# Changing a minibinder against the death-on-curing protein

The target was the death-on-curing protein from Micrococcales, possibly a single domain of it.

Target sequence: MDRVELEDALEALRARGLQVRDVGLLDSALARPVASAFGLPAYGSLALAAAAQTESIVRNHPLFDGNKRTGLYLLAVFLRLNGLRLVAGNDELYEHIVAVARGDVNLDQSASFIADRVEPWR

Starting minibinder: MKITKEELEKMWEFAEFWDKVHDKLDELRKKGGGEVSKEERKKVRKESGYEKYKEIMKEIGIEIE

Modelled complex:
């Protein structure tokens, strides 16, 4: 499982004028996909790992502004690094991201949303 | 790195477009006190430059409503 590296994320955000409020929160979000517990992956699927990263960004707000679009961007990049792409309606994707940010969907529900909508990249 | 710089730029450009569109839609929801119609959402997307982002949306798998 390939993760987005902190240095690459920081470069992309700074190039676009987005200010990181808490680098530790960003690093933590990007580390979730490869986290382990008791010698096993903490997130047993790409969808669950992707959901965990997204949740941390949109709920914990590592940036002063732009956390939803950054969450979407980094979700798309994470999936692409792992040979997948997200296929979703534009409005349904927004409603999902907002629901995650508000706590209206839990991690398993967010992972199910992603799992139902991924396909191989080309 | 498996992703090209061009692909990363396209993904980011879409994320910015997506966020701008939905910020405008949120303003309309607050102002109107309810749901924004499908026709109004289409108008906001068009005014926000949707035609420029059509090909990027196809590449990343985002469907138009």
């Amino acid at each position: 499982m390939d993760r987005v590296e902190l240095e690459d994320a920081l470069e992309a955000l700074r190039a676009r004028g987005l200010q990181v409020r808490d680098v530790g929160l960003l690093d933590s979000a990007l580390a979730r996909p490869v986290a382990s517990a008791f010698g096993l992956p903490a997130y047993g699927s790409l969808a669950l790992a992707a959901a965990a990263q997204t949740e941390s960004i949109v709920r914990n707000h590592p940036l002063f502004d732009g956390n939803k679009r950054t969450g979407l961007y980094l979700l798309a990049v994470f999936l692409r690094l792992n040979g997948l792409r997200l296929v979703a309606g534009n409005d349904e994707l927004y409603e999902h991201i907002v629901a995650v940010a508000r706590g209206d969907v839990n991690l398993d529900q967010s992972a199910s949303f992603i799992a139902d909508r991924v396909e191989p990249w080309r | 790195m498996k992703i090209t710089k061009e692909e990363l730029e396209k993904m980011w450009e879409f994320a910015e477009f997506w966020d701008k569109v939905h910020d405008k839609l949120d303003e309309l929801r607050k102002k109107g006190g309810g749901e924004v119609s499908k026709e109004e959402r289409k108008k906001v997307r068009k005014e926000s430059g949707y035609e420029k982002y059509k090909e990027i949306m196809k590449e990343i798998g985002i469907e138009i409503e």

Every complex described here was modeled, and every binding outcome is a prediction from those models rather than a measurement.

## 1. H22→N

H22→N was a probable improvement in predicted binding over the starting design, which served as the first reference. In the binder's first helix, H22 had rested against target D91 and Y94, whereas the smaller asparagine packed against Y94 alone. Elsewhere, binder M11 lost touch with target A76, and binder K58 lost a backbone hydrogen bond to target R85. A compact amide may have fitted this polar spot more comfortably than a ring, but the contacts did not explain the gain. This mutant became the reference.

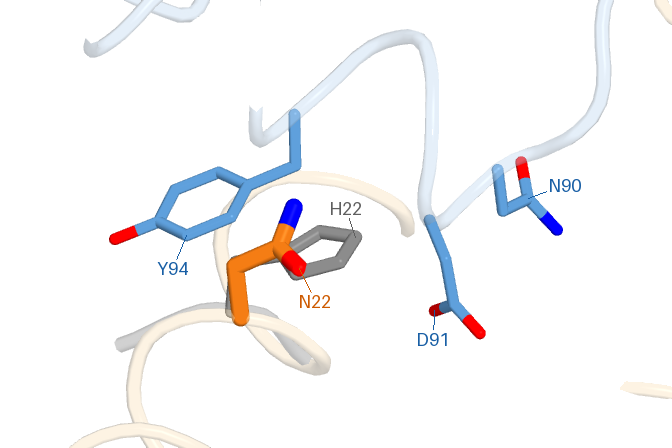
H22→N near target N90, D91 and Y94, with the old side chain in gray, the new one in orange and target residues in blue. Only one of the repeated predictions is pictured each time, with dashes for its possible hydrogen bonds; the discussion ignores those that don't recur across predictions.

## 2. F14→M/R45→Y

Following F14→M/R45→Y, the complex was predicted to be more stable. Methionine at position 14 of the first helix kept the phenylalanine's contact with target L72. In the second helix, R45 gave up a salt bridge to target D91, and the tyrosine only grazed target N90 and D91.

Packing shifted along the first helix: binder M11 regained target A76, and binder A15 reached target L72 and Y73. Meanwhile, binder I3 left target V77, and binder W12 left target L13 and T70. A flexible methionine may have let the helix settle differently, although this mutant alone could not apportion the credit. Both changes entered the reference.

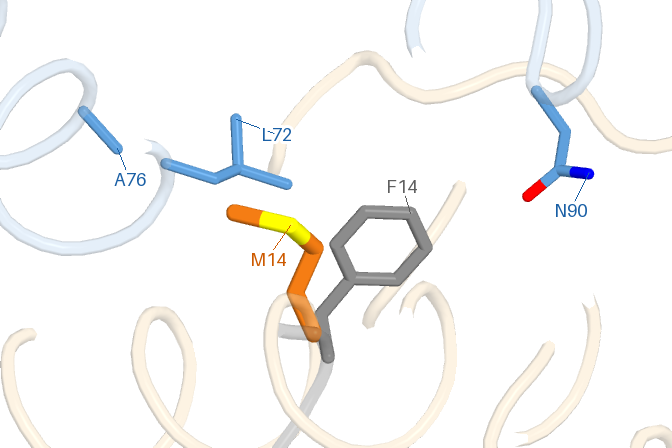
F14→M, shown with target L72, A76 and N90.

## 3. M14→F

For M14→F, the predicted binding call was weaker than the reference. The restored phenylalanine still packed on target L72, but binder A15 lost its contact with that residue, and binder W12 returned to target L13 and T70. Because binder Y45 stayed in place, this reversal isolated position 14 and showed a predicted preference for methionine. Both side chains are hydrophobic, so shape was the likely difference: a rigid ring has fewer ways to fit around a leucine. The reference kept M14.

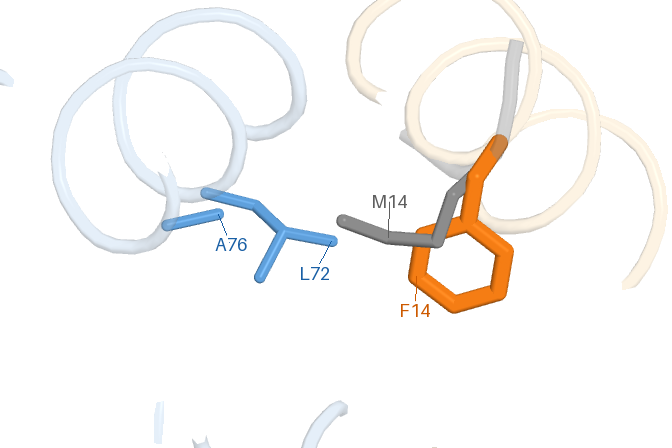
M14→F beside target L72 and A76.

## 4. I62→V

The I62→V mutant showed essentially unchanged predicted binding. In the binder's C-terminal loop, I62 had packed against target N90. Valine, also branched but a carbon smaller, kept that contact and added target L93, while binder M1 at the other end of the chain lost target G83. The extra carbon of isoleucine apparently contributed little. The reference stayed as it was.

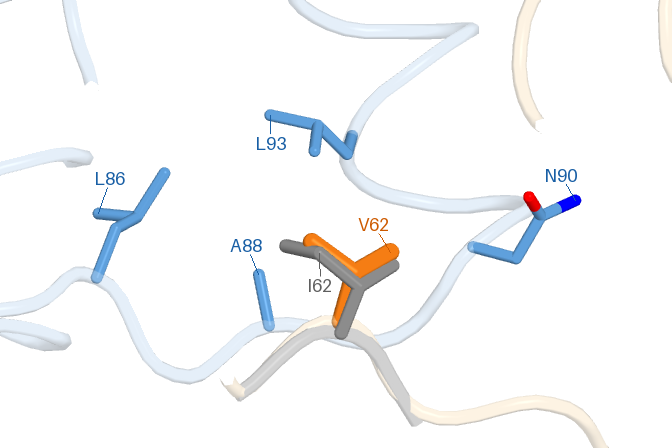
I62→V among target L86, A88, N90 and L93.

## 5. R29→N/I60→P

R29→N/I60→P was a probable impairment of predicted binding. R29, late in the binder's first helix, had brushed target D91 and Y94, and asparagine made no lasting contact. I60, at the end of the third helix, had lain loosely by target R85, L86 and W121, while proline only skimmed target R85 and V87. Binder Y45 gained packing on target N90.

Removing a positive charge near an aspartate could have hurt, as could placing proline, which lacks a backbone NH, in a helix. The two effects could not be separated, and neither change was kept.

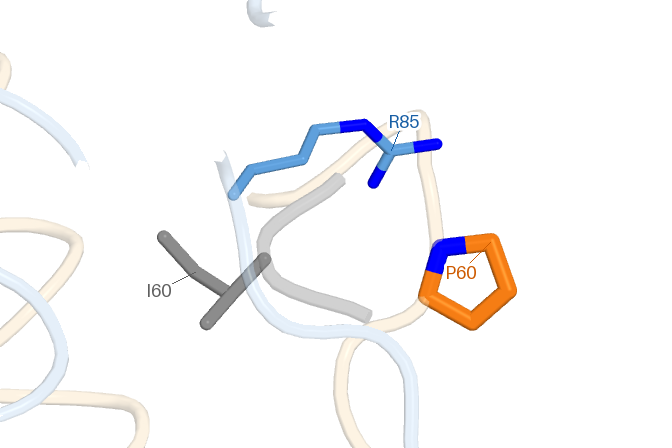
I60→P near target R85, with the old binder laid onto the new pose.

## 6. W12→E

Following W12→E, the complex was predicted to be far less stable, and the mutant could not be placed on the target with confidence. From the binder's first helix, W12 had packed against target R16, L18, R69 and Y73. A broad indole ring can cover leucine, tyrosine and the hydrocarbon stems of arginines together. Glutamate offered a charge complementary to those arginines but little of that surface, which suggested that this site depended on bulky nonpolar packing. The reference kept W12.

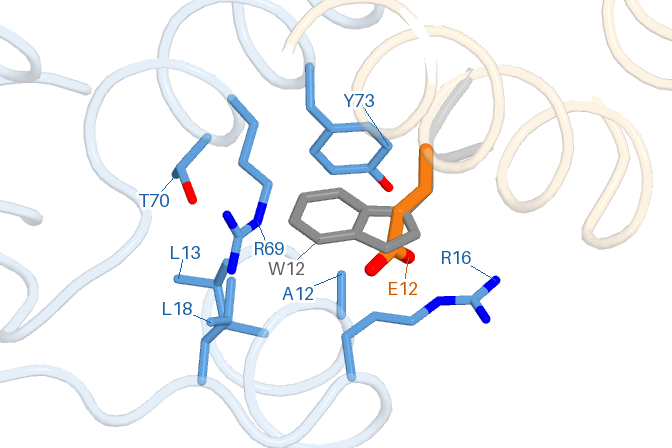
W12→E laid onto the earlier design's pose, with target A12, L13, R16, L18, R69, T70 and Y73.

## 7. I62→P

For I62→P, the predicted binding call was level with the reference. The residue moved from target N90 to target W121, and the surrounding loop changed partners. Backbone hydrogen bonds from binder E59, G61 and E63 to target R85, A88 and N90, respectively, disappeared. Instead, binder G61 bonded through the backbone to target R85, while binder E63 formed a salt bridge with R85 and paired with the backbone of target L86. The loop seemed to have an alternative, comparably good way to lie along the target's strand. The change was not adopted.

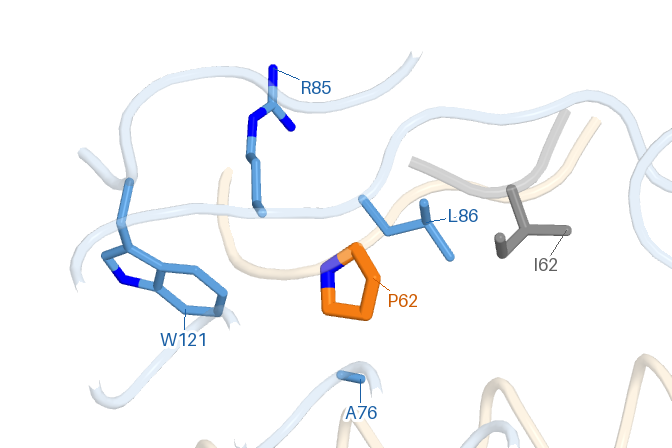
I62→P with target A76, R85, L86 and W121, the old binder laid onto the new pose.

## 8. E59→R

The E59→R mutant showed poorer predicted binding. This position in the binder's third helix made a backbone hydrogen bond to target R85 with either side chain. Binder W12 gained target L13 and T70, binder I62 gained target L93, and binder A15 lost target L72. With the hydrogen bond intact, charge was a plausible cause, since an acid near a target arginine had become another arginine. No direct clash of charges appeared, however. E59 stayed in the reference.

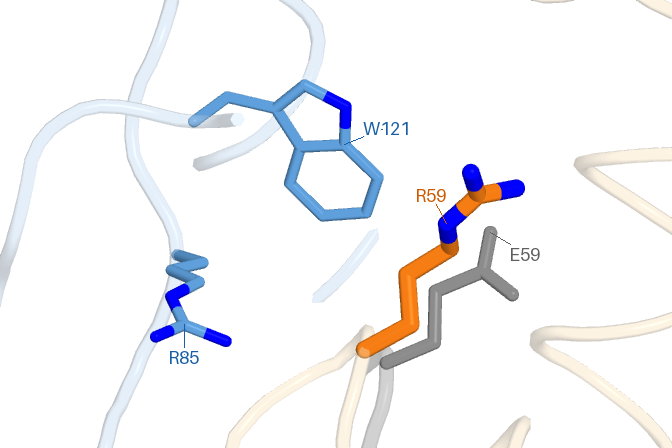
E59→R near target R85 and W121.

## 9. I3→Q

I3→Q was a probable impairment in the modeled complex. In the binder's N-terminal loop, I3 had packed against target R80 and L81, and glutamine touched both as well. Farther away, binder A15 lost target L72, and binder N22 lost a hydrogen bond that it made to target N90 in the reference. A polar amide was probably a poorer partner than isoleucine for a leucine and an arginine stem, even where it reached them. The change was dropped.

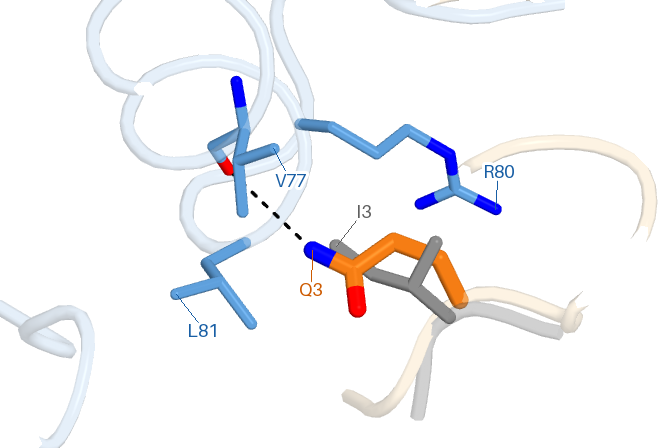
I3→Q beside target V77, R80 and L81.

## 10. I3→D

Following I3→D, the complex was predicted to be less stable. The short, charged aspartate lost the packing on target R80 and L81 and found no stable partner, despite the arginine's opposite charge. Binder M1 lost target G83, binder A15 lost target L72, and binder E65 came close to the like-charged target E92. Together with the glutamine mutant, this pointed to a preference for a hydrophobic side chain at position 3. The reference kept I3.

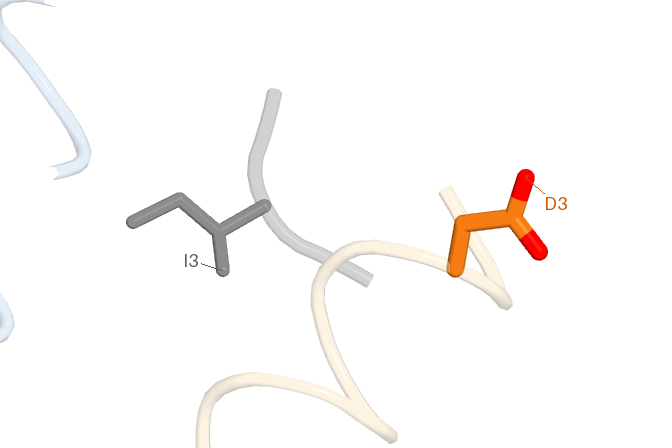
I3→D, with the old binder laid onto the new pose and no target residue close enough to be drawn.

## 11. E7→F

For E7→F, the predicted binding call was much weaker than the reference. E7, early in the binder's first helix, had formed a salt bridge with target R80. Phenylalanine packed against target R80 and W121 but could not pair with the charge. Binder M11 lost target R80 and binder A15 lost target L72 and Y73, although binder W18 gained target R69. The ring probably both removed a valuable ion pair and disturbed the seating of the helix. E7 was retained.

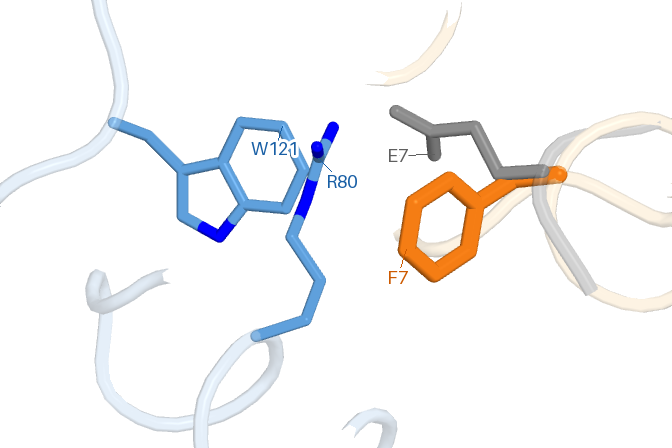
E7→F next to target R80 and W121.

## 12. N22→Q/Y50→K

The N22→Q/Y50→K mutant showed about the same predicted binding. The longer amide at binder position 22 still packed on target Y94, but its hydrogen bond moved from target N90 to D91. Position 50, in the third helix, made no persistent target contact with either residue. Binder E7 gained a hydrogen bond to target W121, and binder W18 gained packing on target R69 and a hydrogen bond to the backbone of target N90. Either amide seemed able to find a polar partner here, though the changes were only tested together. Neither was kept.

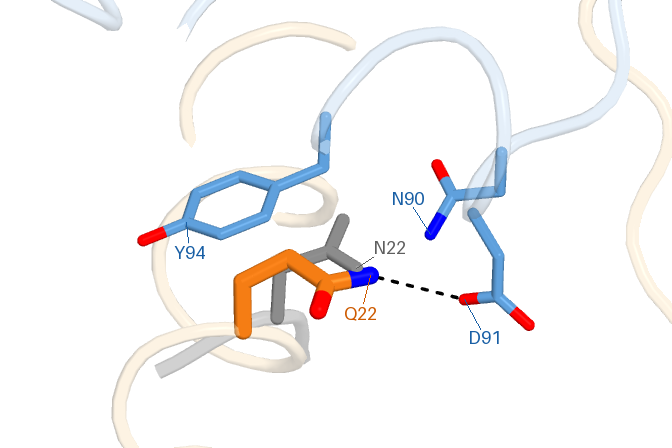
N22→Q among target N90, D91 and Y94.

## 13. D19→N

D19→N was a probable wash for predicted binding. In the middle of the binder's first helix, D19 had both packed against target R69 and formed a salt bridge with it. The similarly shaped asparagine kept only the packing, while binder E16 also came to rest on R69, perhaps compensating. Binder A15 lost target L72 again, this time with no evident penalty, so that contact alone could not account for the earlier setbacks. The reference was unchanged.

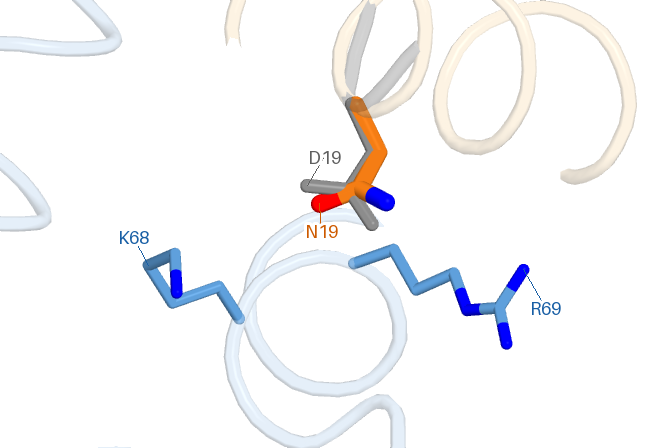
D19→N beside target K68 and R69.

## 14. I64→M

Following I64→M, the complex was predicted to be far more stable. This residue, next to last in the binder's C-terminal loop, packed against target N90 both before and after, and no contacts shifted elsewhere. Unbranched methionine might have lain against the target more easily than isoleucine, but the contacts did not explain so large a gain. This mutant became the reference.

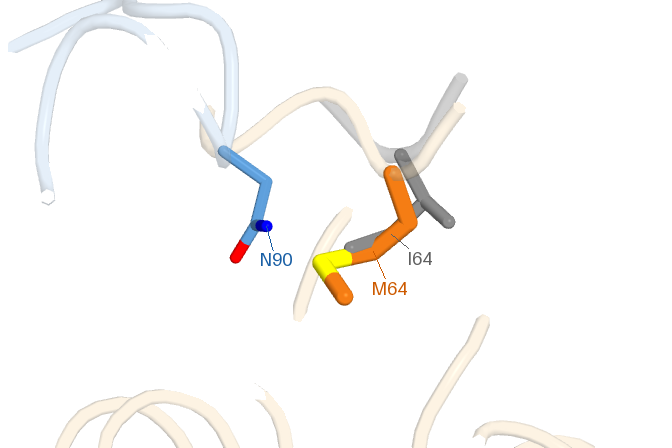
I64→M against target N90.

## 15. A15→V/I62→L

For A15→V/I62→L, the predicted binding call was much weaker than the reference. In the binder's first helix, valine touched the same target residues as alanine: R69, L72 and Y73. In the loop, I62 had only grazed target L86, A88, N90 and L93, whereas leucine packed on target A76 and L86.

Binder M14 lost target L72, and binder E59 and G61 lost their backbone hydrogen bonds to target R85 and A88. The gains came from binder E16, D26 and E63: a salt bridge to target R69, a hydrogen bond to target Y94 and packing on target V87, respectively. Position 62 had tolerated other residues, making crowding by V15 a reasonable suspect, but leucine could also have displaced the loop. Both changes were discarded.

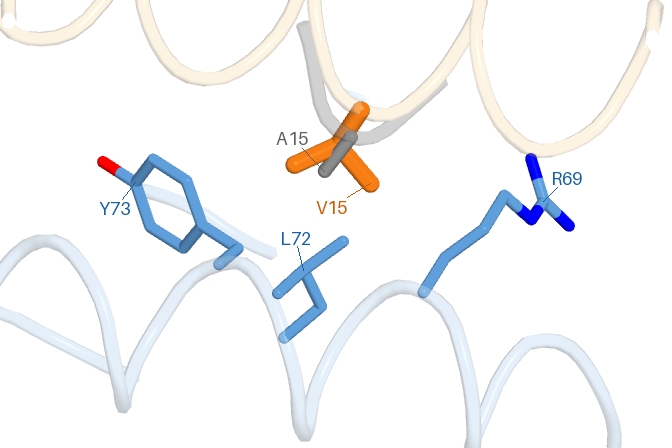
A15→V facing target R69, L72 and Y73.

## 16. I60→E

The I60→E mutant showed little difference in predicted binding. At the end of the binder's third helix, glutamate replaced slight contacts with target R85, L86 and W121 with a salt bridge to target R80. Binder M1 lost target R80 and G83, and binder M11 lost target W121. The lost packing may have offset the new ion pair, whose arginine was already a partner of binder E7. The reference kept I60.

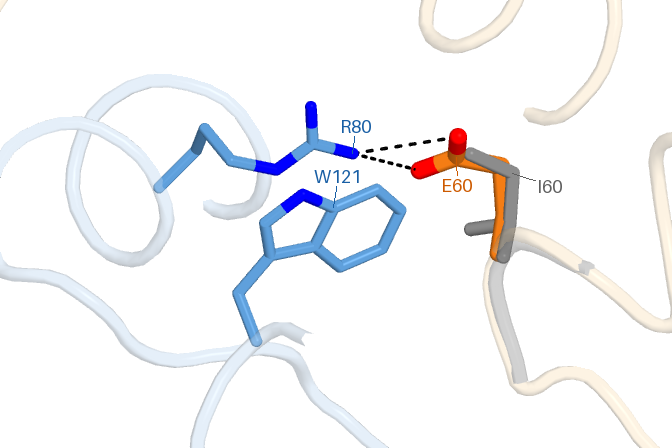
I60→E near target R80 and W121.

## 17. E9→K

E9→K was another probable wash for predicted binding. E9, in the binder's first helix, had formed a salt bridge with target R16, and lysine made only glancing contact with it. That even a charge reversal was tolerated suggested a peripheral ion pair, where a flexible lysine could turn toward solvent. The change was not carried forward.

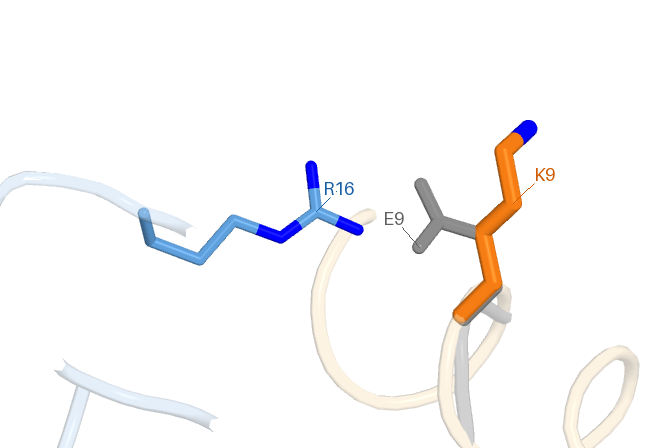
E9→K near target R16.

## What the predictions favored

The best design was mutant 14, carrying F14→M/H22→N/R45→Y/I64→M. It was predicted to bind far better than the starting design, with a confidently modeled interface.

Final sequence: MKITKEELEKMWEMAEFWDKVNDKLDELRKKGGGEVSKEERKKVYKESGYEKYKEIMKEIGIEME

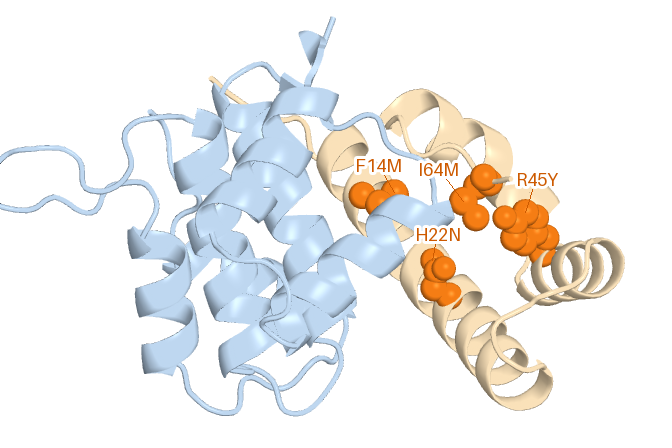
The final complex, with the target in pale blue, the binder in pale orange and the side chains that differ from the start as orange spheres.

The binder's first helix carried most of the interface. The predictions favored a large aromatic at binder position 12, against target R16, L18, R69 and Y73, and an acid at position 7 to pair with target R80. They preferred flexible methionine to phenylalanine at position 14, over target L72, and a neutral amide to histidine at position 22, beside target Y94. Alanine was the safer choice at position 15, though it was never changed alone. Binder M11 and W18 also packed broadly against the target's helices but were not tested.

At the binder's ends, the predictions favored hydrophobic isoleucine at position 3, against target R80 and L81, and strongly favored methionine at position 64, against target N90. Binder positions 9, 19, 60 and 62 each tolerated substitution, so not every salt bridge or loop contact appeared worth preserving. The changes to avoid, according to the models, were above all an acid in place of W12 or an aromatic in place of E7, followed by polar residues at position 3 and a positive charge at position 59, near target R85.